# A greasy groove with a charged rim: designing a binder for a BRCT domain

How do you hold on to a surface that is oily in the middle and charged around the edge? Greasy side chains want to be buried against the oily part, while the rim calls for partners of opposite charge. A side chain suited to one zone may be a poor guest in the other.

The target is a BRCT domain-containing protein from *Anisakis simplex*, and the stretch used here may be just one of its domains. BRCT domains are well known as protein-interaction modules. The binder is a minibinder, a small chain of 90 residues built mostly from helices. Structures and outcomes here are all computed, not measured: each verdict on binding rests on how a structure prediction model judged the interface.

Target sequence: MLDKIDTTKELVSDSAGVTSALRDELLKDEKFHRFANMIFFVHESVPSIMTQYVRTVLRMHGGEISDEMNDCVTHLVVEDCDNVGEEFSAAHSTRKLVNIKWIEEAVEL

Starting binder sequence: MSKKKKKKKGKKLSKKERKKLIKELQKAFKKYQEEIKKGDNKENIKKAKKDLIKAAKKFLQHAGYDAMKELFKIAIKAKQPGLLEFLYSL

Modelled complex:
Amino acid sequence: MLDKIDTTKELVSDSAGVTSALRDELLKDEKFHRFANMIFFVHESVPSIMTQYVRTVLRMHGGEISDEMNDCVTHLVVEDCDNVGEEFSAAHSTRKLVNIKWIEEAVEL
Amino acid sequence: MSKKKKKKKGKKLSKKERKKLIKELQKAFKKYQEEIKKGDNKENIKKAKKDLIKAAKKFLQHAGYDAMKELFKIAIKAKQPGLLEFLYSL
């Protein structure tokens, strides 16, 4: 019974409950699974305003965001795949380098 | 004449249709905030929440970076309470 009270407060208090419900709704639709089982690290080369867009699209299509570069990261999101430098490319050769265009094309945006 | 871009992999919305999606999302968000502020009818709050989820899903399904950037600009410029925070929460 107390859980119902907390749920009601969440519906009244802010948009966090909307975001969770939206994510649940999207997961019901197979078209929002494009990035399932992919773990993304968003590189600092991506402008701040684009970072939020990228994170939103990735998460709403089943992707996970890692705030840390770790061994679980499967994809690196950079501003420009051709301008990351050989040192960066070599350091992350086991991962796929992608940009925002790749993300948009993958989900048909 | 230049070739159309390879962005035509599905239903690509026109600029006018994008603006409509943005307006629908803004309206649904404002309505939801108004029902939350009133706090007097749980069914109205639930309906407004459902409408907001529907508008957000439709926007995310079709809108690309330019549409999202436009929406962020609108949220910042209009100083609409909570919209920018909502967008960052997605």

On the target, the oily part includes Val18, Leu22, Leu26, Phe32, Met50, Tyr53 and Met60. Around it sit charged residues such as Glu25, Asp29, Glu104 and Glu108, and a loop running from Leu11 to Asp14. The starting binder lays Ile53 and Ala56 of its helix 2 on Leu22, and Phe86 of its helix 4 on Val18.

Each variant below is built on the best design so far, and its mutations are carried forward only if it is predicted to bind better.

## L87P

The binder's Leu87 sits in helix 4 and only grazes the target's Thr56. How would you characterise the impact of L87P on the bound state?

The bound state is predicted to be strongly destabilised. The model no longer settles on a trustworthy arrangement, so there are no new contacts to read. Proline tends to disrupt helices, which probably matters more here than the slight touch on Thr56.

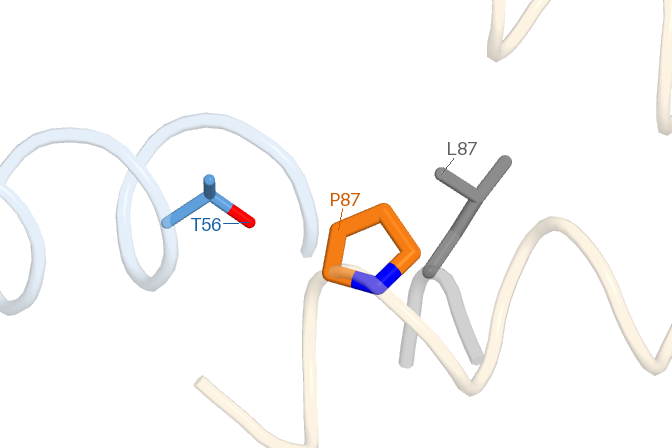
Close-up of L87P near the target's Thr56, with the old side chain in gray, the new one in orange and the target's residue in blue. Dashes in these pictures mark polar contacts in a single prediction; the description keeps to bonds found in a majority of the models.

## L90Y

Leu90, in the loop at the binder's very end, rests against the target's Thr56. Should L90Y go into the affinity-maturation round?

No; it is predicted to undermine binding badly. Again the model offers no placement worth interpreting. Tyrosine is bulkier than leucine and carries a polar hydroxyl, so it may simply not fit where leucine did.

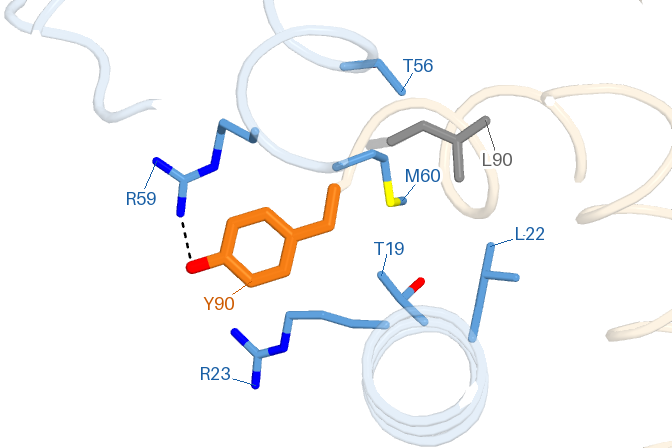
Close-up of L90Y among the target's Thr19, Leu22, Arg23, Thr56, Arg59 and Met60.

## Q61K/F86Q

Two mutations arrive together. Gln61 in helix 2 lies on the target's Lys31 and Phe32, and Phe86 in helix 4 covers the target's Ser15 and Val18. What is the effect of Q61K/F86Q on the affinity of the binder for the target?

Predicted affinity drops sharply, and the bound arrangement becomes too uncertain to describe. Lys61 would put a positive charge beside Lys31, and Gln86 would swap an aromatic ring for a polar chain. Either could hurt, and this pair cannot tell us which does.

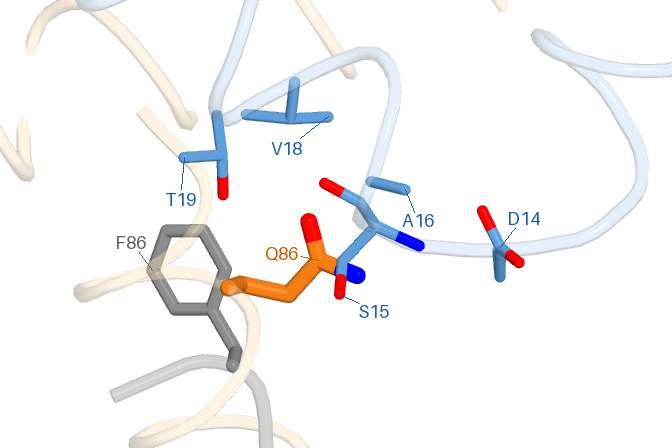
Close-up of F86Q, laid onto the earlier design's pose, with the target's Asp14, Ser15, Ala16, Val18 and Thr19.

## K57Q

Lys57 in helix 2 lies along the target's Leu26 and Phe32 and forms a salt bridge with Asp29. After K57Q, does the binder attach to the target better than before?

No, about as before, by the model's estimate, so Lys57 stays. Gln57 keeps only Leu26. Elsewhere the binder's Tyr65 picks up the target's Ile49 and Ile100, while Ile53 lets go of Glu25. Glutamine has no charge to offer Asp29, so that salt bridge was perhaps worth little, or its loss is offset by the new contacts.

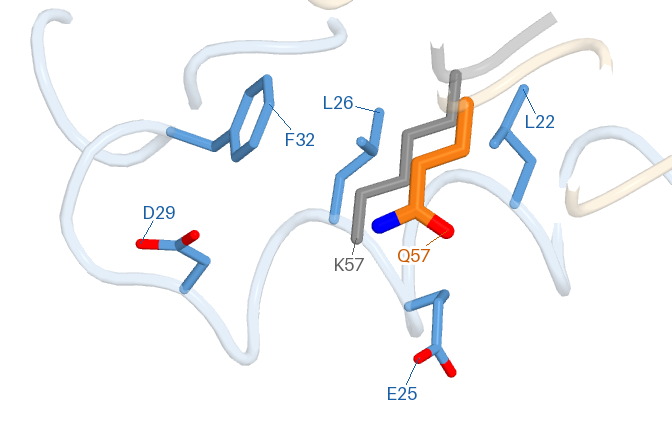
Close-up of K57Q with the target's Leu22, Glu25, Leu26, Asp29 and Phe32.

## Y32A/A56P

Tyr32 in helix 1 uses its side chain to hydrogen-bond the backbone of the target's Leu11, and it also covers Val18. Ala56 in helix 2 sits on Leu22. Is the Y32A/A56P variant a stronger or weaker binder than the best design so far?

Far weaker, by prediction, with no reliable pose left to inspect. Alanine cannot supply tyrosine's ring or its hydroxyl, and proline is a poor guest within a helix. Both are plausible culprits, and the blame cannot be divided.

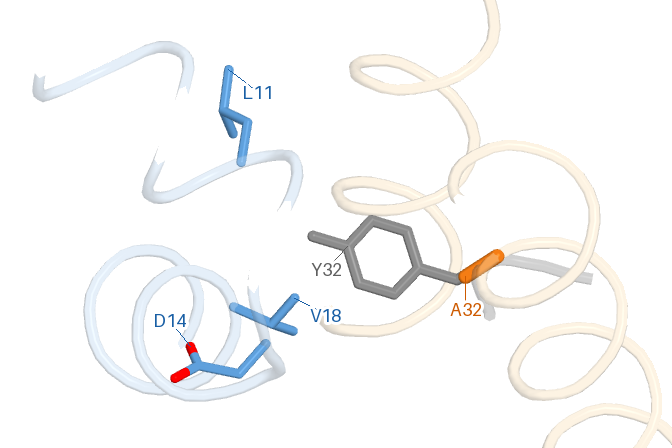
Close-up of Y32A, laid onto the earlier design's pose, with the target's Leu11, Asp14 and Val18.

## Y65K

Tyr65, near the start of helix 3, packs against the target's Met50 and Tyr53, and its backbone hydrogen-bonds to Tyr53 and Glu104. Does the Y65K variant lose or gain affinity relative to the best design so far?

It is predicted to lose affinity. The whole pose shifts. Lys65 now rests on Glu104, and the binder's Lys57 trades Leu26 and Phe32 for a salt bridge with Glu25. Lysine beside a glutamate sounds favorable, so charge alone does not account for the loss; the contacts leave the cause open.

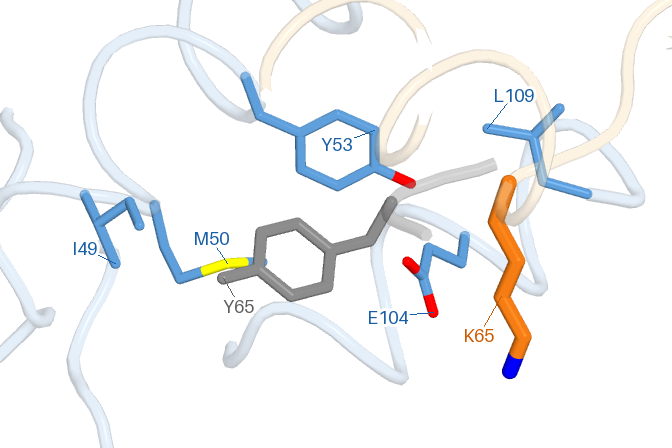
Close-up of Y65K with the target's Ile49, Met50, Tyr53, Glu104 and Leu109.

## I36R/K57V

Ile36 in helix 1 touches the target's Val12, and Lys57 has the contacts we met earlier: Leu26, Phe32 and the salt bridge with Asp29. What do I36R/K57V do to the bound state?

They are predicted to destabilise it severely, and no dependable pose remains. Since glutamine at 57 was tolerated, losing that lysine's charge is unlikely to be the whole story. Arg36, a charged chain replacing a greasy one, is a reasonable suspect, but valine is not glutamine, and the pair leaves the matter unsettled.

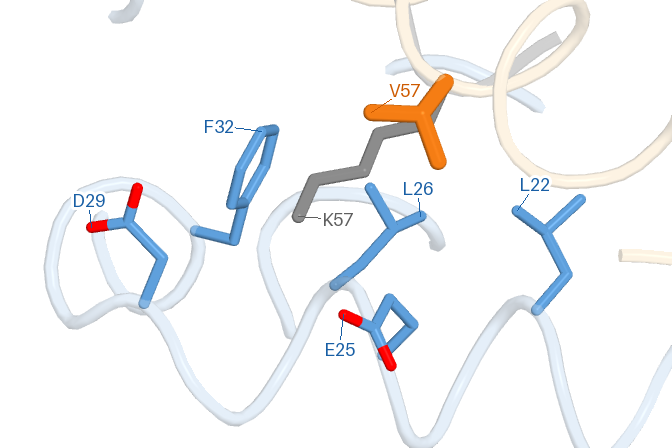
Close-up of K57V with the target's Leu22, Glu25, Leu26, Asp29 and Phe32.

## K49A/Y65P

Lys49 in helix 2 lies on the target's Leu11 and Val18. Tyr65 still packs on Met50 and Tyr53, with its backbone bonded to Tyr53 and Glu104. Should K49A/Y65P go into the affinity-maturation round?

Yes; together they are predicted to improve binding. Both mutations are carried forward, and this is now the best design so far.

The pose shifts. Ala49 just grazes Val18, while Pro65 rests on Glu104, Val107 and Glu108. The binder's Ile53 moves from Ala21 and Glu25 onto Val18, Leu60 reaches Leu26, and Lys57 leaves Leu26 to form a salt bridge with Glu25. That bridge also appeared with Y65K, which fared worse, so it cannot be the explanation by itself. Perhaps two smaller side chains let the helices settle differently, but which mutation helps is unknown.

Why is proline tolerated here? Position 65 lies near the beginning of its helix, where proline is generally easier to accommodate.

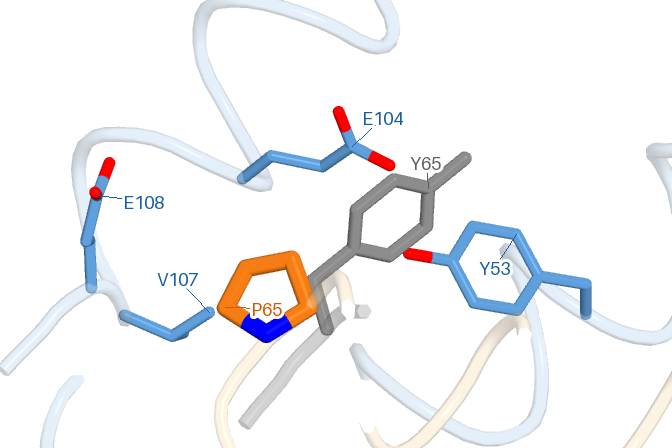
Close-up of Y65P, with the old binder laid onto the new pose, and the target's Tyr53, Glu104, Val107 and Glu108.

## Y88Q

Tyr88 in helix 4 packs on the target's Gln52, and its backbone hydrogen-bonds to Arg59. What is the effect of Y88Q on the affinity of the binder for the target?

Affinity is predicted to decrease. Gln88 has only faint contact with Gln52, Thr56 and Arg59. Contacts do appear elsewhere: the binder's Tyr32 bonds to the backbone of Leu11, and its Ile36 and Ile45 reach Val12. They evidently do not compensate. Glutamine lacks the broad aromatic ring, which is the likely loss.

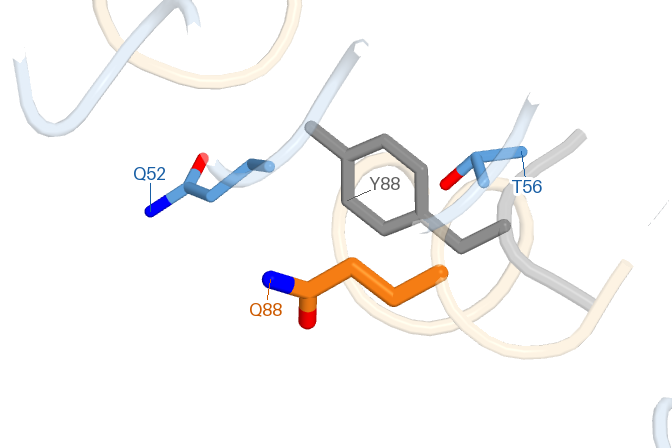
Close-up of Y88Q with the target's Gln52 and Thr56.

## L52P/K69R

Leu52 in helix 2 packs on the target's Val18. Lys69 in helix 3 lies against Tyr53 and forms a salt bridge with Glu104. With L52P/K69R in place, does the binder attach to the target better than before?

No, it is predicted to attach far less well, and the pose can no longer be trusted. Proline within helix 2 is the more disruptive change on paper, since K69R preserves the positive charge. Still, the pair alone does not prove it.

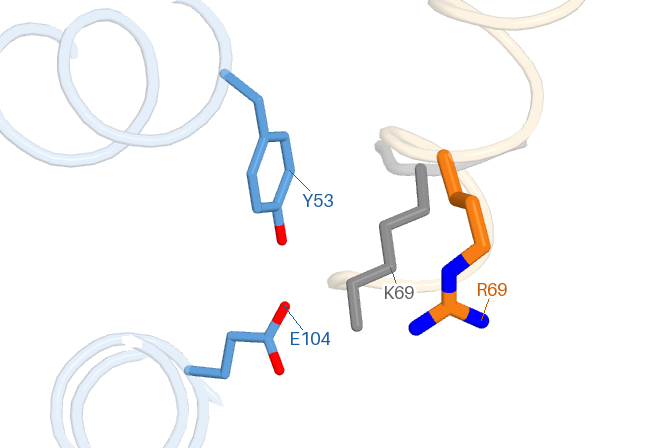
Close-up of K69R, laid onto the earlier design's pose, with the target's Tyr53 and Glu104.

## D66R

Asp66 in helix 3 has no steady contact with the target, though Glu104 and Glu108 are in the neighborhood. Is the D66R variant a stronger or weaker binder than the best design so far?

Weaker, the model predicts, even though Arg66 does form a salt bridge with Glu108. The binder's Tyr32, Ile36 and Ile45 gain contacts at Leu11 and Val12, but its Ile53 and Leu90 both lose Leu22. Greasy contact given up at Leu22 may cost more than the new charge pair returns.

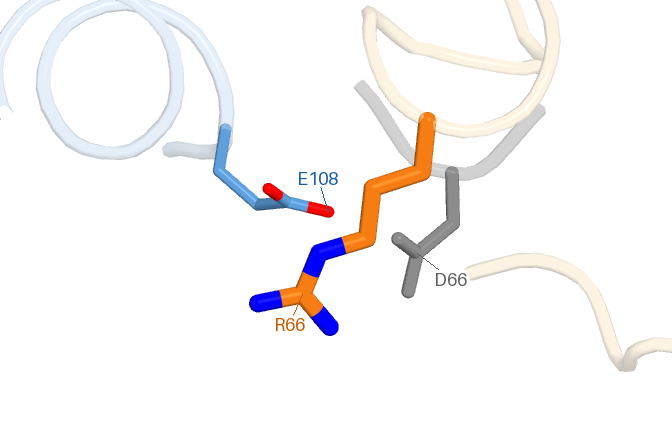
Close-up of D66R with the target's Glu108.

## I53K

Ile53 in helix 2 packs on the target's Val18 and Leu22. Does the I53K variant lose or gain affinity relative to the best design so far?

It is predicted to lose a great deal. Lys53 stays on Leu22 and gains a salt bridge with Glu25, but it leaves Val18, and the neighboring Ala56 loses Leu22. The likely reason is that a charged chain is costly in a greasy patch, and one salt bridge does not repay it.

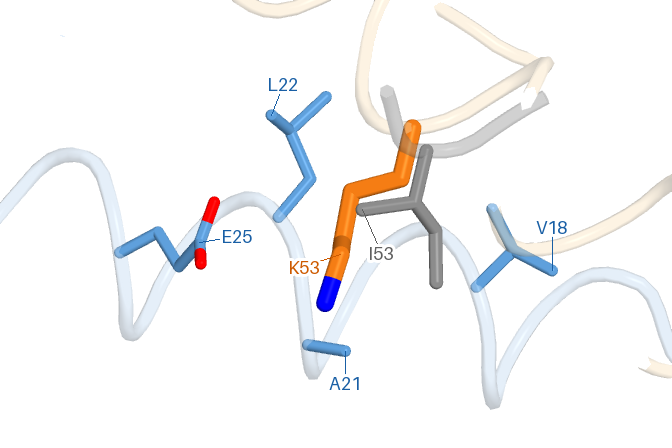
Close-up of I53K with the target's Val18, Ala21, Leu22 and Glu25.

## K69R on its own

Here is half of an earlier pair, tested separately. Lys69 still packs on the target's Tyr53 and bridges to Glu104. What does K69R do to the bound state?

It is predicted to stabilise it. Arg69 is carried forward alongside Ala49 and Pro65, giving a new best design so far.

Arg69 keeps both of the old contacts. Tyr32 bonds to the backbone of Leu11 and Ile45 touches Val12, but both of those also appeared in weaker variants, so they explain little. Arginine spreads its positive charge over a larger group, which may suit a site offering both a ring and a glutamate. The result also points back to L52P as the likely cause of the earlier pair's collapse.

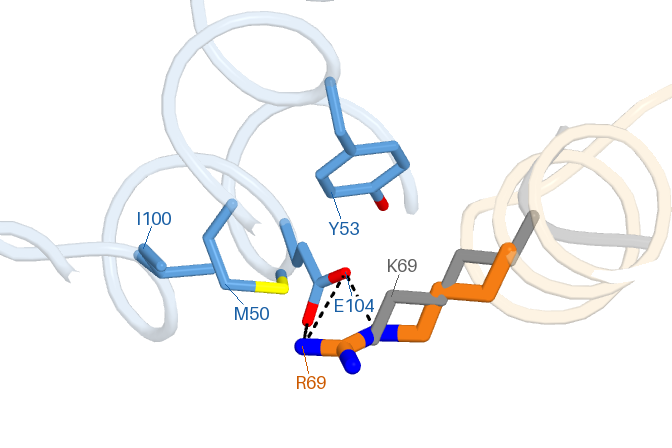
Close-up of K69R with the target's Met50, Tyr53, Ile100 and Glu104.

## K46E

Lys46 in helix 2 barely reaches the target's Val12. Should K46E go into the affinity-maturation round?

Optional; predicted binding seems unaffected, and Lys46 is kept. Glu46 has the same faint contact with Val12. Reversing a charge probably matters little where the side chain hardly meets the target.

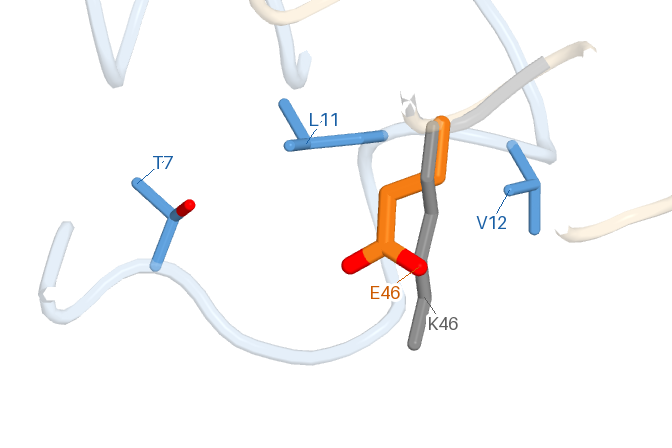
Close-up of K46E with the target's Thr7, Leu11 and Val12.

## L90D

In the best design so far, Leu90 packs on the target's Thr19, Leu22 and Thr56, and its backbone hydrogen-bonds to Arg23. What is the effect of L90D on the affinity of the binder for the target?

Predicted affinity falls steeply. Asp90 merely brushes Arg59. The binder's Leu87 loses its backbone hydrogen bond to Thr56, and new packing by Met68, Phe72 and Phe86 does not rescue the design. A short, charged side chain is probably no substitute for leucine against Leu22.

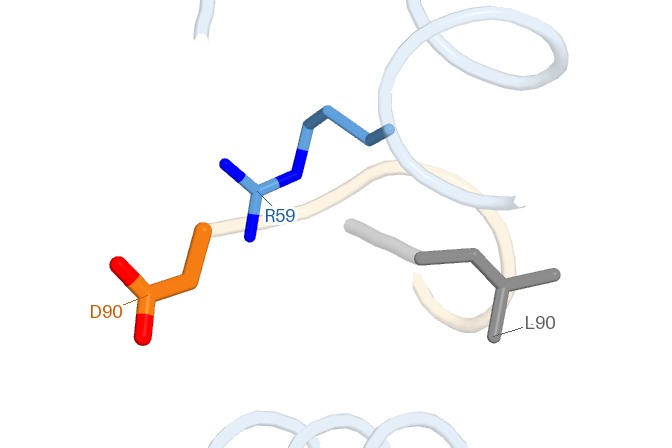
Close-up of L90D, with the old binder laid onto the new pose, and the target's Arg59.

## D66R beside Arg69

Asp66 still has no steady contact with the target, but the design around it now carries Arg69. With D66R made in this setting, does the binder attach to the target better than before?

No, it is predicted to attach less well, as it was before Arg69 arrived. This time Arg66 finds no steady partner at all. The binder's Leu90 again loses Leu22, the one loss common to both attempts, which makes it a plausible, though unproven, part of the cause.

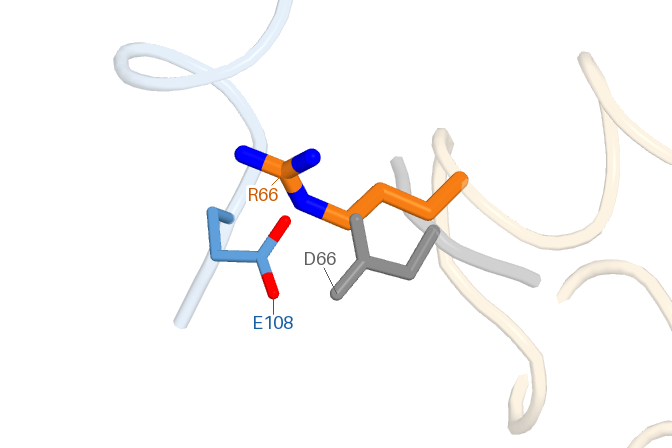
Close-up of D66R with the target's Glu108.

## The best design overall

The best design overall is the starting binder with K49A/Y65P/K69R, predicted to bind far better than the start.

Final binder sequence: MSKKKKKKKGKKLSKKERKKLIKELQKAFKKYQEEIKKGDNKENIKKAAKDLIKAAKKFLQHAGPDAMRELFKIAIKAKQPGLLEFLYSL

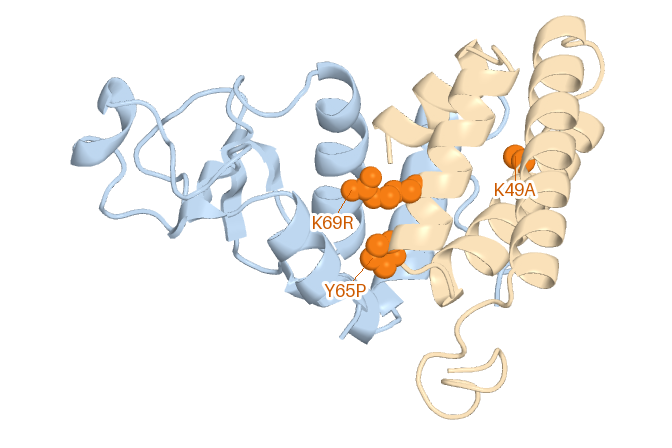
The whole final complex, with the target in pale blue, the binder in pale orange and the side chains that differ from the start as orange spheres.

## What does this target want from a binder?

Grease at the center, first of all. The predictions favor isoleucine at 53, against the target's Val18 and Leu22, and leucine at 90, against Thr19, Leu22 and Thr56. Lysine at 53 fails despite gaining a salt bridge; at 90, both tyrosine and aspartate fail. Tyrosine at 88 is preferred to glutamine. Tyr32, Ile36 and Phe86 also look worth keeping, but each was replaced only alongside another mutation, so that advice is tentative.

At the rim, charge has to be well placed. Arginine at 69, lying on Tyr53 and bridged to Glu104, is the clearest gain from a single mutation. Arginine at 66 is predicted to hurt in both settings, even when it reaches Glu108. Position 57 tolerates glutamine and position 46 tolerates glutamate, so neither charge appears essential.

And proline? Avoid it at 87 and, very probably, at 52; at 56 it is suspect. Near the start of helix 3, at 65, it is accepted in combination with alanine at 49, whereas lysine at 65 is not favored. How the credit divides between Ala49 and Pro65 remains an open question.